The target is a low molecular weight phosphatase family protein from Bifidobacterium crudilactis.

Target sequence: MMRILLVCTGNICRSPIGEFLLRRYLEGTAISVASAGTHGLVNRPMNEFSNTILRQRGITETADFRSRRLTTPIAKSSDLILCFEQMQRRESIQLAPTMTRRTFAISNFVSILQHLTSTGQIRCTAPEERLFEILMQPLDPRLLTPNRNDIPDPFGQPFEVFTDIAERIEDALHTIAQTIRG

Starting nanobody, numbered sequentially along the chain: QVQLVESGGGLVQAGGSLKVSCAASGRTSSKFEYAWFRQAPGKEREFVSGIDWSGSTEYADSVKGRFTISRDNTKNTVSLQMDSLKPEDTAVYYCAARRPGFRPLRELKDFAYWGQGTQVTVSS

A model of the two together, with the target as the first chain:
């Protein structure tokens, strides 16, 4: 089973939204989704605005979610690590350098997937095989260059900011899931 | 923060045609998926037709070949053309919308946004 890890700072605002959305988008596949925070709170529920956002999208089985800190074993157990900001990518790589080729800012990964799709480089039909094929591609260094398309932390902001951030997460994760599914 | 408003319901004789429409406003998306459900008096709300973000359609067996769903992303509208209407098609027709989830369009629980409904009455 292939494993995707979503990483933000606290594991209470962004990565819980991402975890539950991507898990839903990949439902019925042999791909699992989890989350952690580079400076994660320990054993806390997700932010109430994040929970409200997920409920509005029909995702209601969130009460058992508990936040956690990213550790080297958690990072190494993953096949793909997706970070909401460039800083989180850098910190994740420092924690688990062997995962460097499997760790991306979401904005860079979306660009990589769009490139692979436009050039016809993903040929498998099953989702797990497609993800494996994506991860084995040689990477163009220009697609790895940090950009300023980070998905910022909405913590402490009004609900409308959470909604705006959630829509950006949805758009990115929809592209990722669509590419994985073919 | 999404509002759906149906229009076009009314009274029609059996064998006739009617078009119902649904306009979406607020925090909409070109990736929204839409469905029509209906509820006759004393019955549960049931799936009629749906259209996903890519334009792919689903129909309940009872309406297949008689009803046609379509969407216009520039106007954020979805329409249901209902031909060869039967008295058993009499119901309140509800427009529903959701963000994509890679799931079939038939499940009531998967739709977050609902219109108020428009009455369609087919007389014999």
């Amino acid at each position: 089973m292939m494993r995707i890890l979503l990483v933000c700072t606290g594991n209470i605002c962004r990565s819980p939204i991402g975890e539950f959305l991507l898990r839903r988008y990949l439902e019925g596949t042999a791909i699992s989704v989890a989350s952690a925070g580079t400076h994660g709170l320990v054993n806390r529920p997700m932010n109430e605005f994040s929970n409200t956002i997920l409920r509005q999208r029909g995702i209601t089985e969130t009460a058992d979610f508990r936040s956690r800190r990213l550790t080297t074993p958690i990072a190494k157990s993953s096949d793909l690590i997706l970070c909401f900001e460039q800083m989180q990518r850098r910190e994740s790589i420092q924690l688990a350098p062997t995962m460097t080729r499997r760790t991306f800012a979401i904005s860079n990964f979306v660009s990589i997937l769009q490139h692979l799709t436009s050039t016809g480089q993903i040929r498998c039909t099953a989702p797990e095989e497609r993800l494996f094929e994506i991860l084995m591609q040689p990477l163009d260094p220009r697609l790895l260059t940090p950009n300023r398309n980070d998905i910022p932390d909405p913590f402490g902001q009004p609900f409308e900011v959470f909604t705006d951030i959630a829509e950006r997460i949805e758009d990115a994760l929809h592209t990722i899931a669509q590419t994985i599914r073919g | 923060q999404v509002q759906l408003v149906e229009s076009g319901g009314g009274l029609v004789q059996a064998g006739g045609s009617l078009k119902v429409s649904c306009a979406a406003s607020g925090r909409t998306s070109s990736k929204f998926e839409y469905a029509w459900f209906r509820q006759a008096p004393g019955k549960e709300r049931e799936f009629v037709s749906g259209i996903d973000w890519s334009g792919s359609t689903e129909y309940a067996d009872s309406v297949k070949g008689r009803f046609t769903i379509s969407r216009d992303n520039t106007k954020n509208t979805v329409s249901l053309q209902m031909d060869s209407l039967k008295p058993e098609d009499t119901a309140v027709y509800y427009c529903a919308a959701r963000r994509p989830g890679f799931r079939p369009l038939r499940e009531l629980k998967d739709f977050a946004y609902w219109g108020q409904g428009t009455q369609v009455t087919v007389s014999s």

All structures and binding effects here were computed, and none was measured.

Round 1 tried P100V/G101A in the binder's CDR3, where Pro100 rested against target His174 and Gly101 grazed target Arg24 and Tyr25. With these edits, binding was likely to be poorer, and the starting design remained the incumbent. The variant could not be placed reliably on the target. Proline and glycine both have unusual backbone preferences, so either replacement may have reshaped the loop.

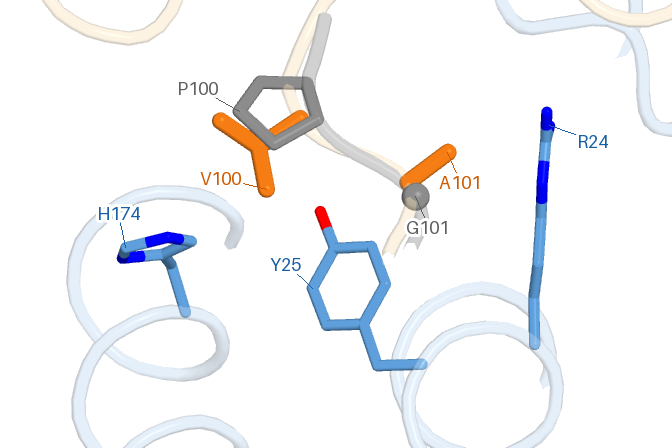
P100V/G101A near target Arg24, Tyr25 and His174, with old side chains gray, new ones orange and target residues blue. Throughout, dashed lines are the polar contacts of just the one model drawn; a bond that most other predictions lack is treated as absent in the text.

Round 2 made the single edit F102L. The ring of CDR3 Phe102 lay against target Tyr25, His174, Ala177, Gln178 and Arg181, all in helices. Predicted affinity after F102L was reduced, and no dependable pose emerged. Leucine is hydrophobic too, but probably lacked the broad, flat surface needed to span this patch.

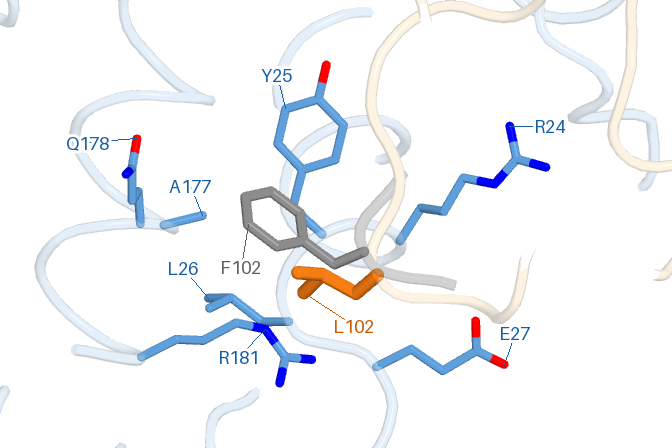
F102L overlaid on the earlier pose, with target Tyr25, Ala177, Gln178, Arg181 and neighbors.

Round 3 tested K31L/F102L, which also replaced a CDR1 lysine that touched and hydrogen-bonded to target His174. What the pair did to modelled binding was weaken it greatly, leaving the pose uncertain. The drop exceeded that of F102L alone, suggesting that Lys31's polar, charged tip mattered too.

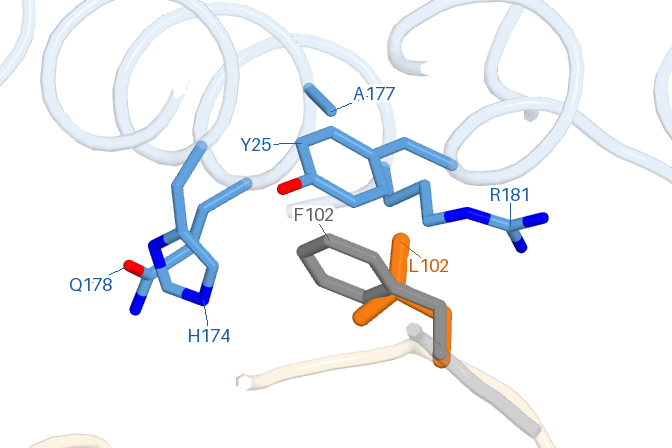
F102L from round 3, overlaid on the earlier pose beside target Tyr25, His174, Ala177, Gln178 and Arg181.

Round 4 brought R27S/R99Q. CDR1 Arg27 formed salt bridges with target Glu160, Asp164 and Glu167 and touched Thr163. CDR3 Arg99 bridged to target Glu167 and Glu170, despite lying against the like-charged Arg57. Once the edits were made, the predicted interaction was severely undermined, with no settled pose. Removing two positive charges from an acidic stretch was the likely cause, though their shares could not be separated.

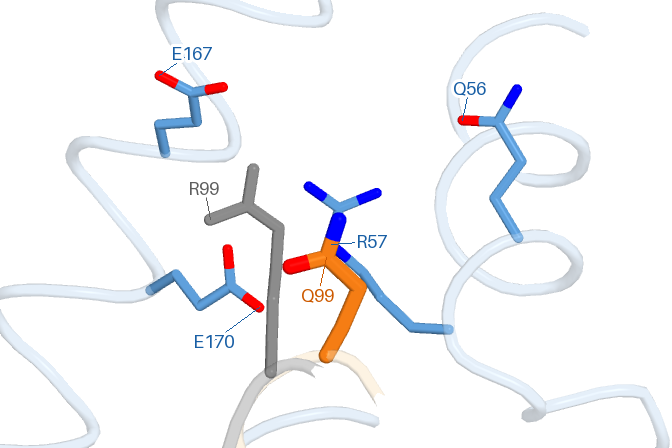
R99Q beside target Gln56, Arg57, Glu167 and Glu170.

Round 5 tried K31R/D52N, changing the lysine on target His174 and a CDR2 aspartate with no lasting target contact. With both made, binding was likely to be better, and this design became the incumbent. Arg31 kept the His174 contacts and added a salt bridge to target Asp171 and a hydrogen bond to Thr175. Arginine's wide guanidinium group can engage several partners, a plausible source of the gain, although Asn52, still without steady contact, may have helped indirectly.

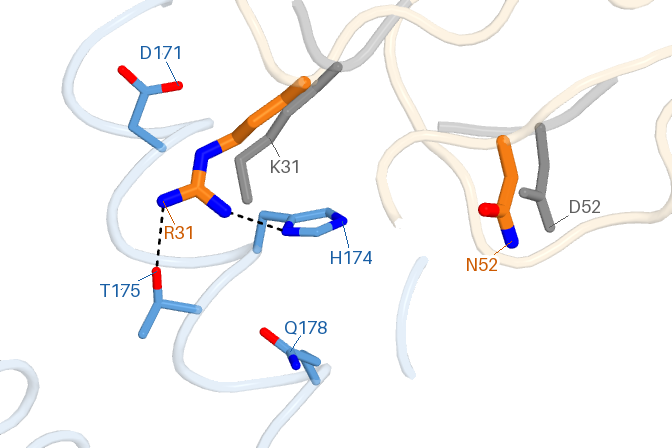
K31R/D52N with target Asp171, His174, Thr175 and Gln178.

Round 6 introduced F32D/G101N. CDR1 Phe32 had no regular partner on the target, and Gly101 only brushed target Arg24 and Tyr25. Computed affinity after these edits improved, giving a new incumbent. Asp32 and Asn101 touched little more than their predecessors. Elsewhere, binder Arg99 gained packing on target Glu170 and binder Arg103 on target Arg24, while Arg31 eased away from target Asp171. The loops may have settled differently, but the contacts offered no clear explanation.

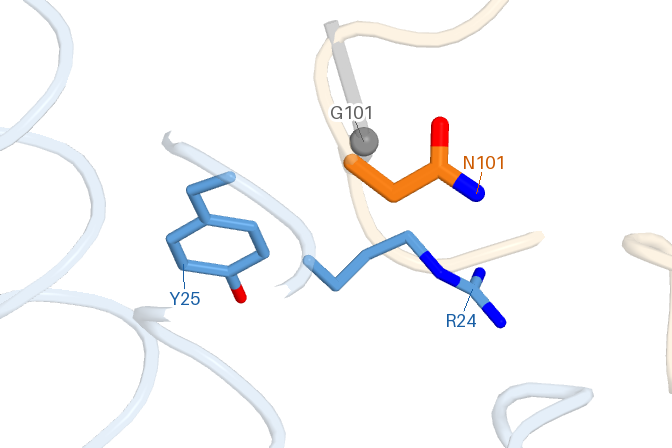
G101N next to target Arg24 and Tyr25.

Round 7 tested R31T/R99H. Binder Arg31 was hydrogen-bonded to target His174 and Thr175, and Arg99 held its salt bridges to Glu167 and Glu170. The pair was predicted to weaken binding sharply, and the incumbent stayed. No trustworthy pose was found. Threonine is short and histidine mostly neutral, so reach and charge were probably both lost.

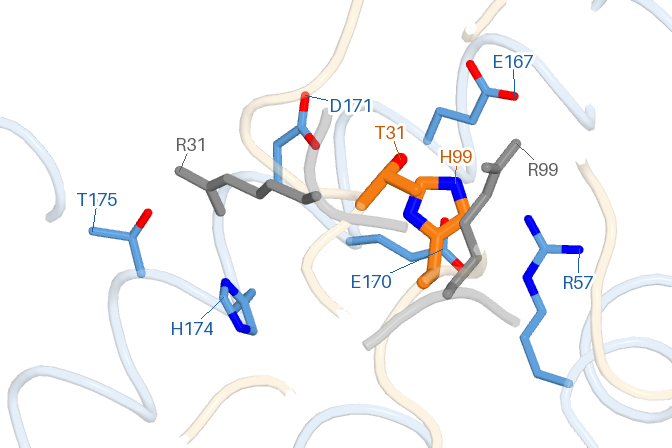
R31T/R99H with target Arg57, Glu167, Glu170, Asp171, His174 and Thr175.

Round 8 made W53L/N101W. CDR2 Trp53 leaned on target His174 and Gln178, while Asn101 skimmed Arg24 and Tyr25. Once these edits were in, the modelled interaction was badly undermined and the binder's placement was unclear. Leucine may have covered Trp53's patch poorly, or tryptophan may have crowded position 101.

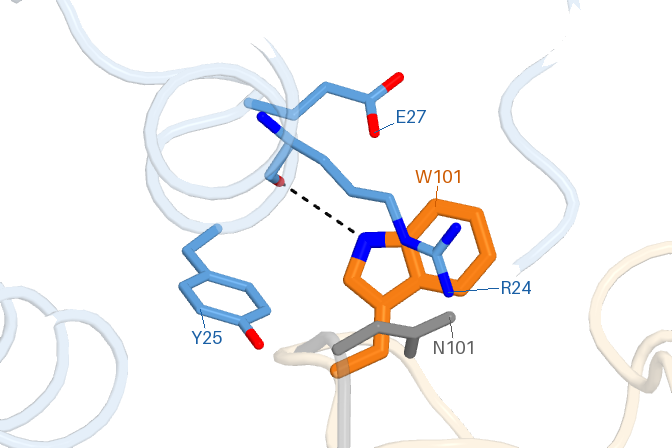
N101W near target Arg24, Tyr25 and Glu27.

Round 9 changed only the CDR3 proline resting on target His174, with P100W. Binding was expected to be better, and the variant took over as incumbent. Trp100 packed against target His174 and Gln178 and made a backbone hydrogen bond to His174. Binder Arg99 also reached His174, while Trp53 lost both its contacts. The new indole apparently took over Trp53's patch, offering more surface than proline or the valine of round 1.

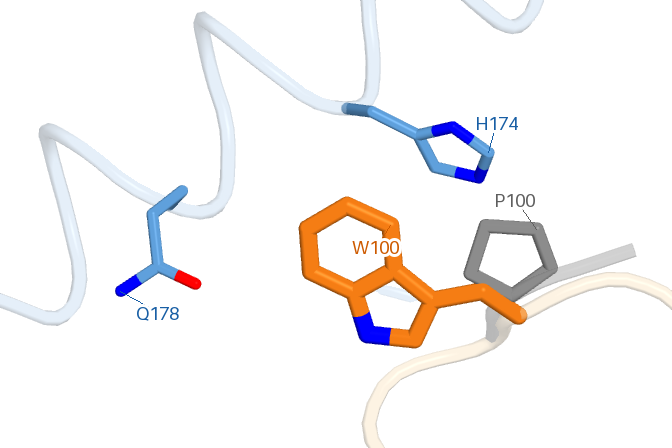
P100W with target His174 and Gln178.

Round 10 tried R31K/N101I. By then binder Arg31 was again bridging to target Asp171 while bonding to His174, and Asn101 lay against Tyr25. Predicted affinity after these edits was greatly reduced, with no reliable pose. Lysine may have surrendered the Asp171 bridge, and isoleucine, branched close to the backbone, may have strained a position that had accommodated glycine and asparagine.

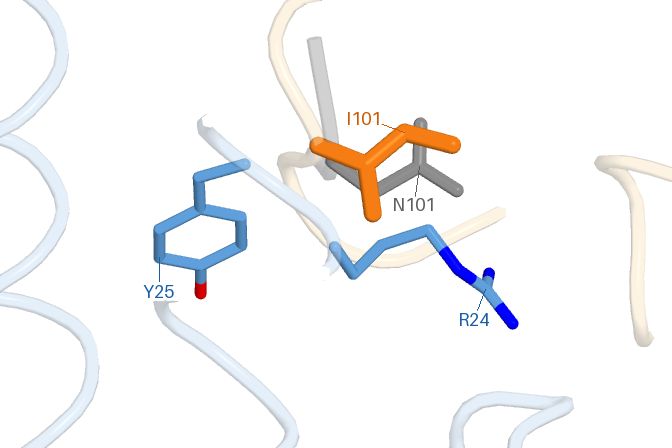
N101I beside target Arg24 and Tyr25.

Round 11 tested F102G/Y113N in CDR3. Phe102 still covered its patch from target Tyr25 to Arg181, whereas Tyr113 just grazed target Gln56. What these edits did to computed binding was weaken it drastically, and no pose was convincing. Losing the whole Phe102 side chain was the likelier cause, given round 2.

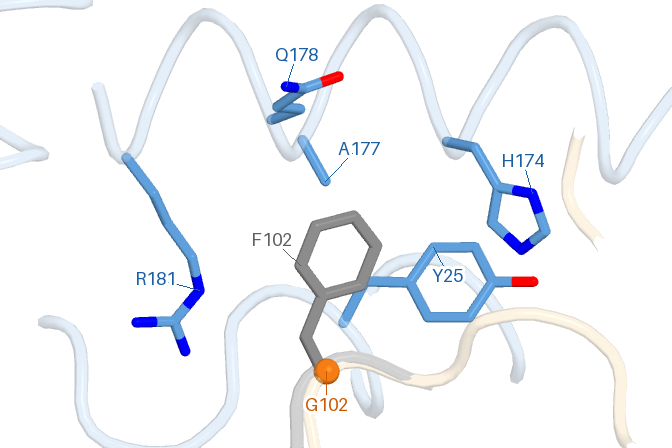
F102G with target Tyr25, His174, Ala177, Gln178 and Arg181.

Round 12 brought R103D/Y113H. CDR3 Arg103 formed a salt bridge with Glu27 in a target loop and lay against the like-charged Arg24, while Tyr113 lightly touched Gln56. Once the edits were made, the predicted interaction was heavily undermined and the pose unresolved. Aspartate might have suited Arg24, but probably repelled Glu27. The part played by Y113H was unknown.

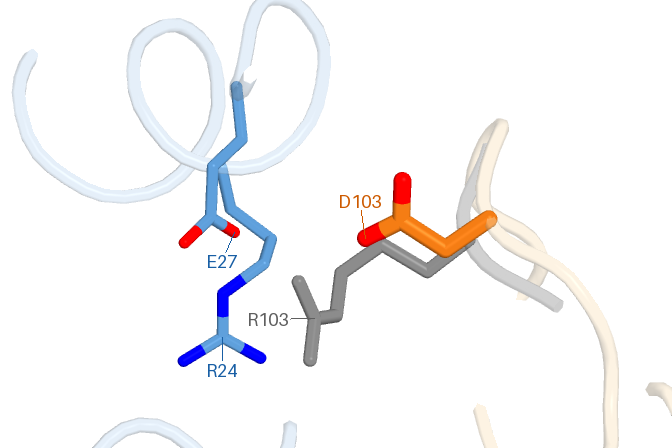
R103D overlaid on the earlier pose, with target Arg24 and Glu27.

Round 13 made R31G/F102M, replacing the arginine on target Asp171 and His174 and the ring spanning Tyr25 to Arg181. With both made, binding was likely to be far poorer. The model found no firm placement. Glycine could supply no salt bridge, and flexible methionine presumably stood in poorly for a rigid ring.

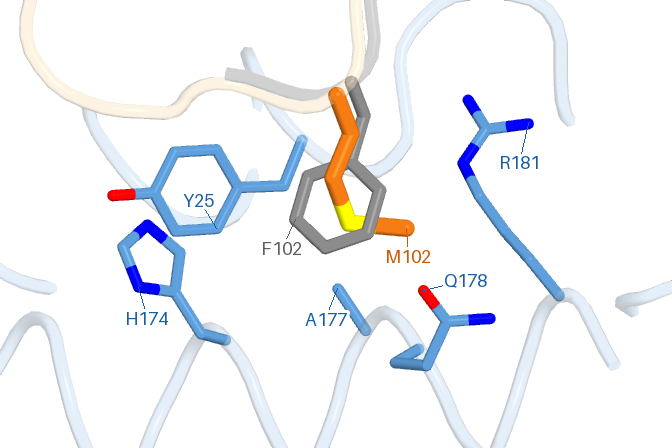
F102M overlaid on the earlier pose, with target Tyr25, His174, Ala177, Gln178 and Arg181.

Round 14 tried N101V/F102S at adjacent CDR3 residues that both touched target Tyr25, with Phe102 reaching on to the helix bearing His174. Modelled affinity afterward was much reduced, and the pose was indeterminate. Small, polar serine probably left the phenylalanine's patch uncovered, and valine may have strained the backbone as suspected for isoleucine.

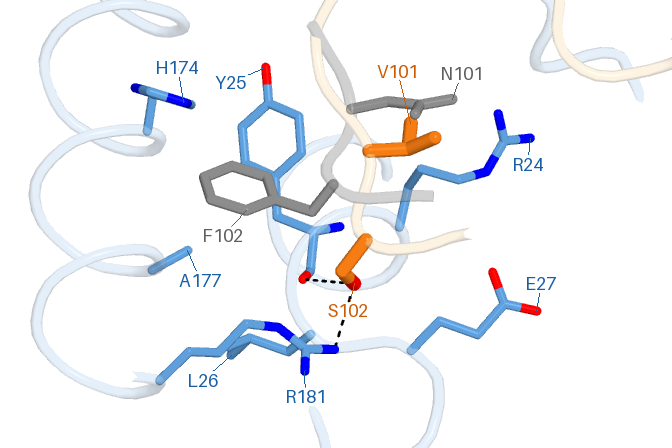
N101V/F102S with target Arg24, Tyr25, His174, Ala177, Arg181 and neighbors.

Round 15 tested R31L/R99D. Binder Arg31 paired with target Asp171, Arg99 paired with Glu167 and Glu170, and both touched His174. The edits were predicted to weaken binding severely, and yielded no credible pose. Leucine could form no salt bridge, and aspartate would have faced two glutamates, probably outweighing any attraction to target Arg57.

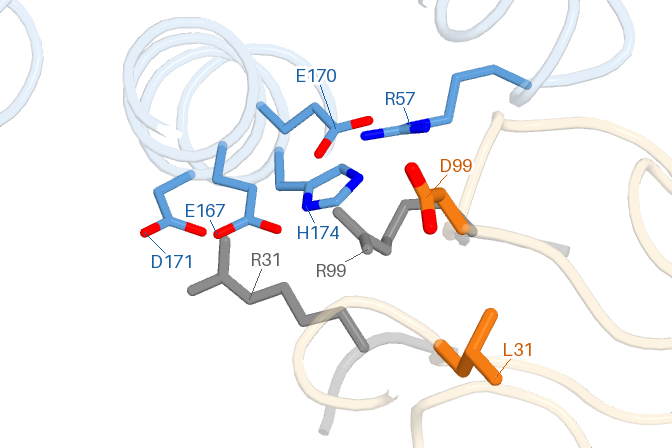
R31L/R99D overlaid on the earlier pose, with target Arg57, Glu167, Glu170, Asp171 and His174.

Round 16 introduced W53H/E107Y. Trp53 had lost steady contact with the target in round 9, and CDR3 Glu107 had none either. Once these edits were made, the computed interaction was strengthened, and the variant became the incumbent. Neither His53 nor Tyr107 held a target contact, so the interface did not explain the gain. Less crowding near Trp100 or the loss of a negative charge might have helped.

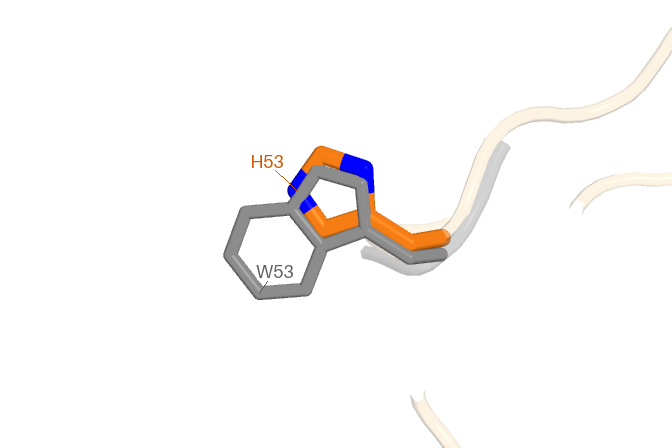
W53H, with no target residue close enough to be drawn.

That design, carrying K31R/F32D/D52N/W53H/P100W/G101N/E107Y, was the best overall. It was predicted to bind far better than the start, and its interface was modelled with confidence.

Final sequence: QVQLVESGGGLVQAGGSLKVSCAASGRTSSRDEYAWFRQAPGKEREFVSGINHSGSTEYADSVKGRFTISRDNTKNTVSLQMDSLKPEDTAVYYCAARRWNFRPLRYLKDFAYWGQGTQVTVSS

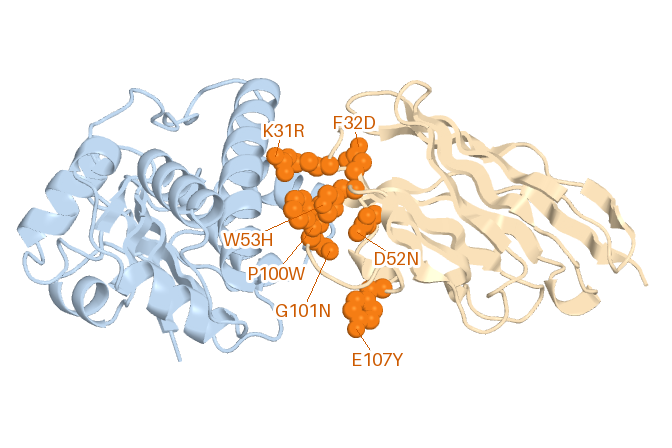
The final complex, with the target pale blue, the binder pale orange and side chains that differ from the start as orange spheres.

The predictions favored long, positive side chains along the target's acidic helix: binder Arg27 for Asp164 and Glu167, Arg99 for Glu170, and Arg31 for Asp171 and His174. They also favored two aromatic rings, binder Trp100 on target His174 and Gln178, and Phe102 across Tyr25, His174, Ala177, Gln178 and Arg181. These two positions had the cleanest evidence, since each was edited alone. At the edges, binder Arg103 paired with target Glu27 and Asp110 with Arg24, while Asn101 touched Arg24 and Tyr25, and Ala112 and Tyr113 touched Gln56.

The predictions disfavored replacing Phe102 with a non-aromatic residue, shortening, neutralizing or reversing the interface arginines, and putting bulky or branched hydrophobic residues at position 101, though most of this evidence came from paired edits. Positions 32, 52, 53 and 107, outside the final interface, accepted change. Above all, the modelled target favored aromatic rings around His174 and Tyr25, flanked by arginines reaching its acidic side chains.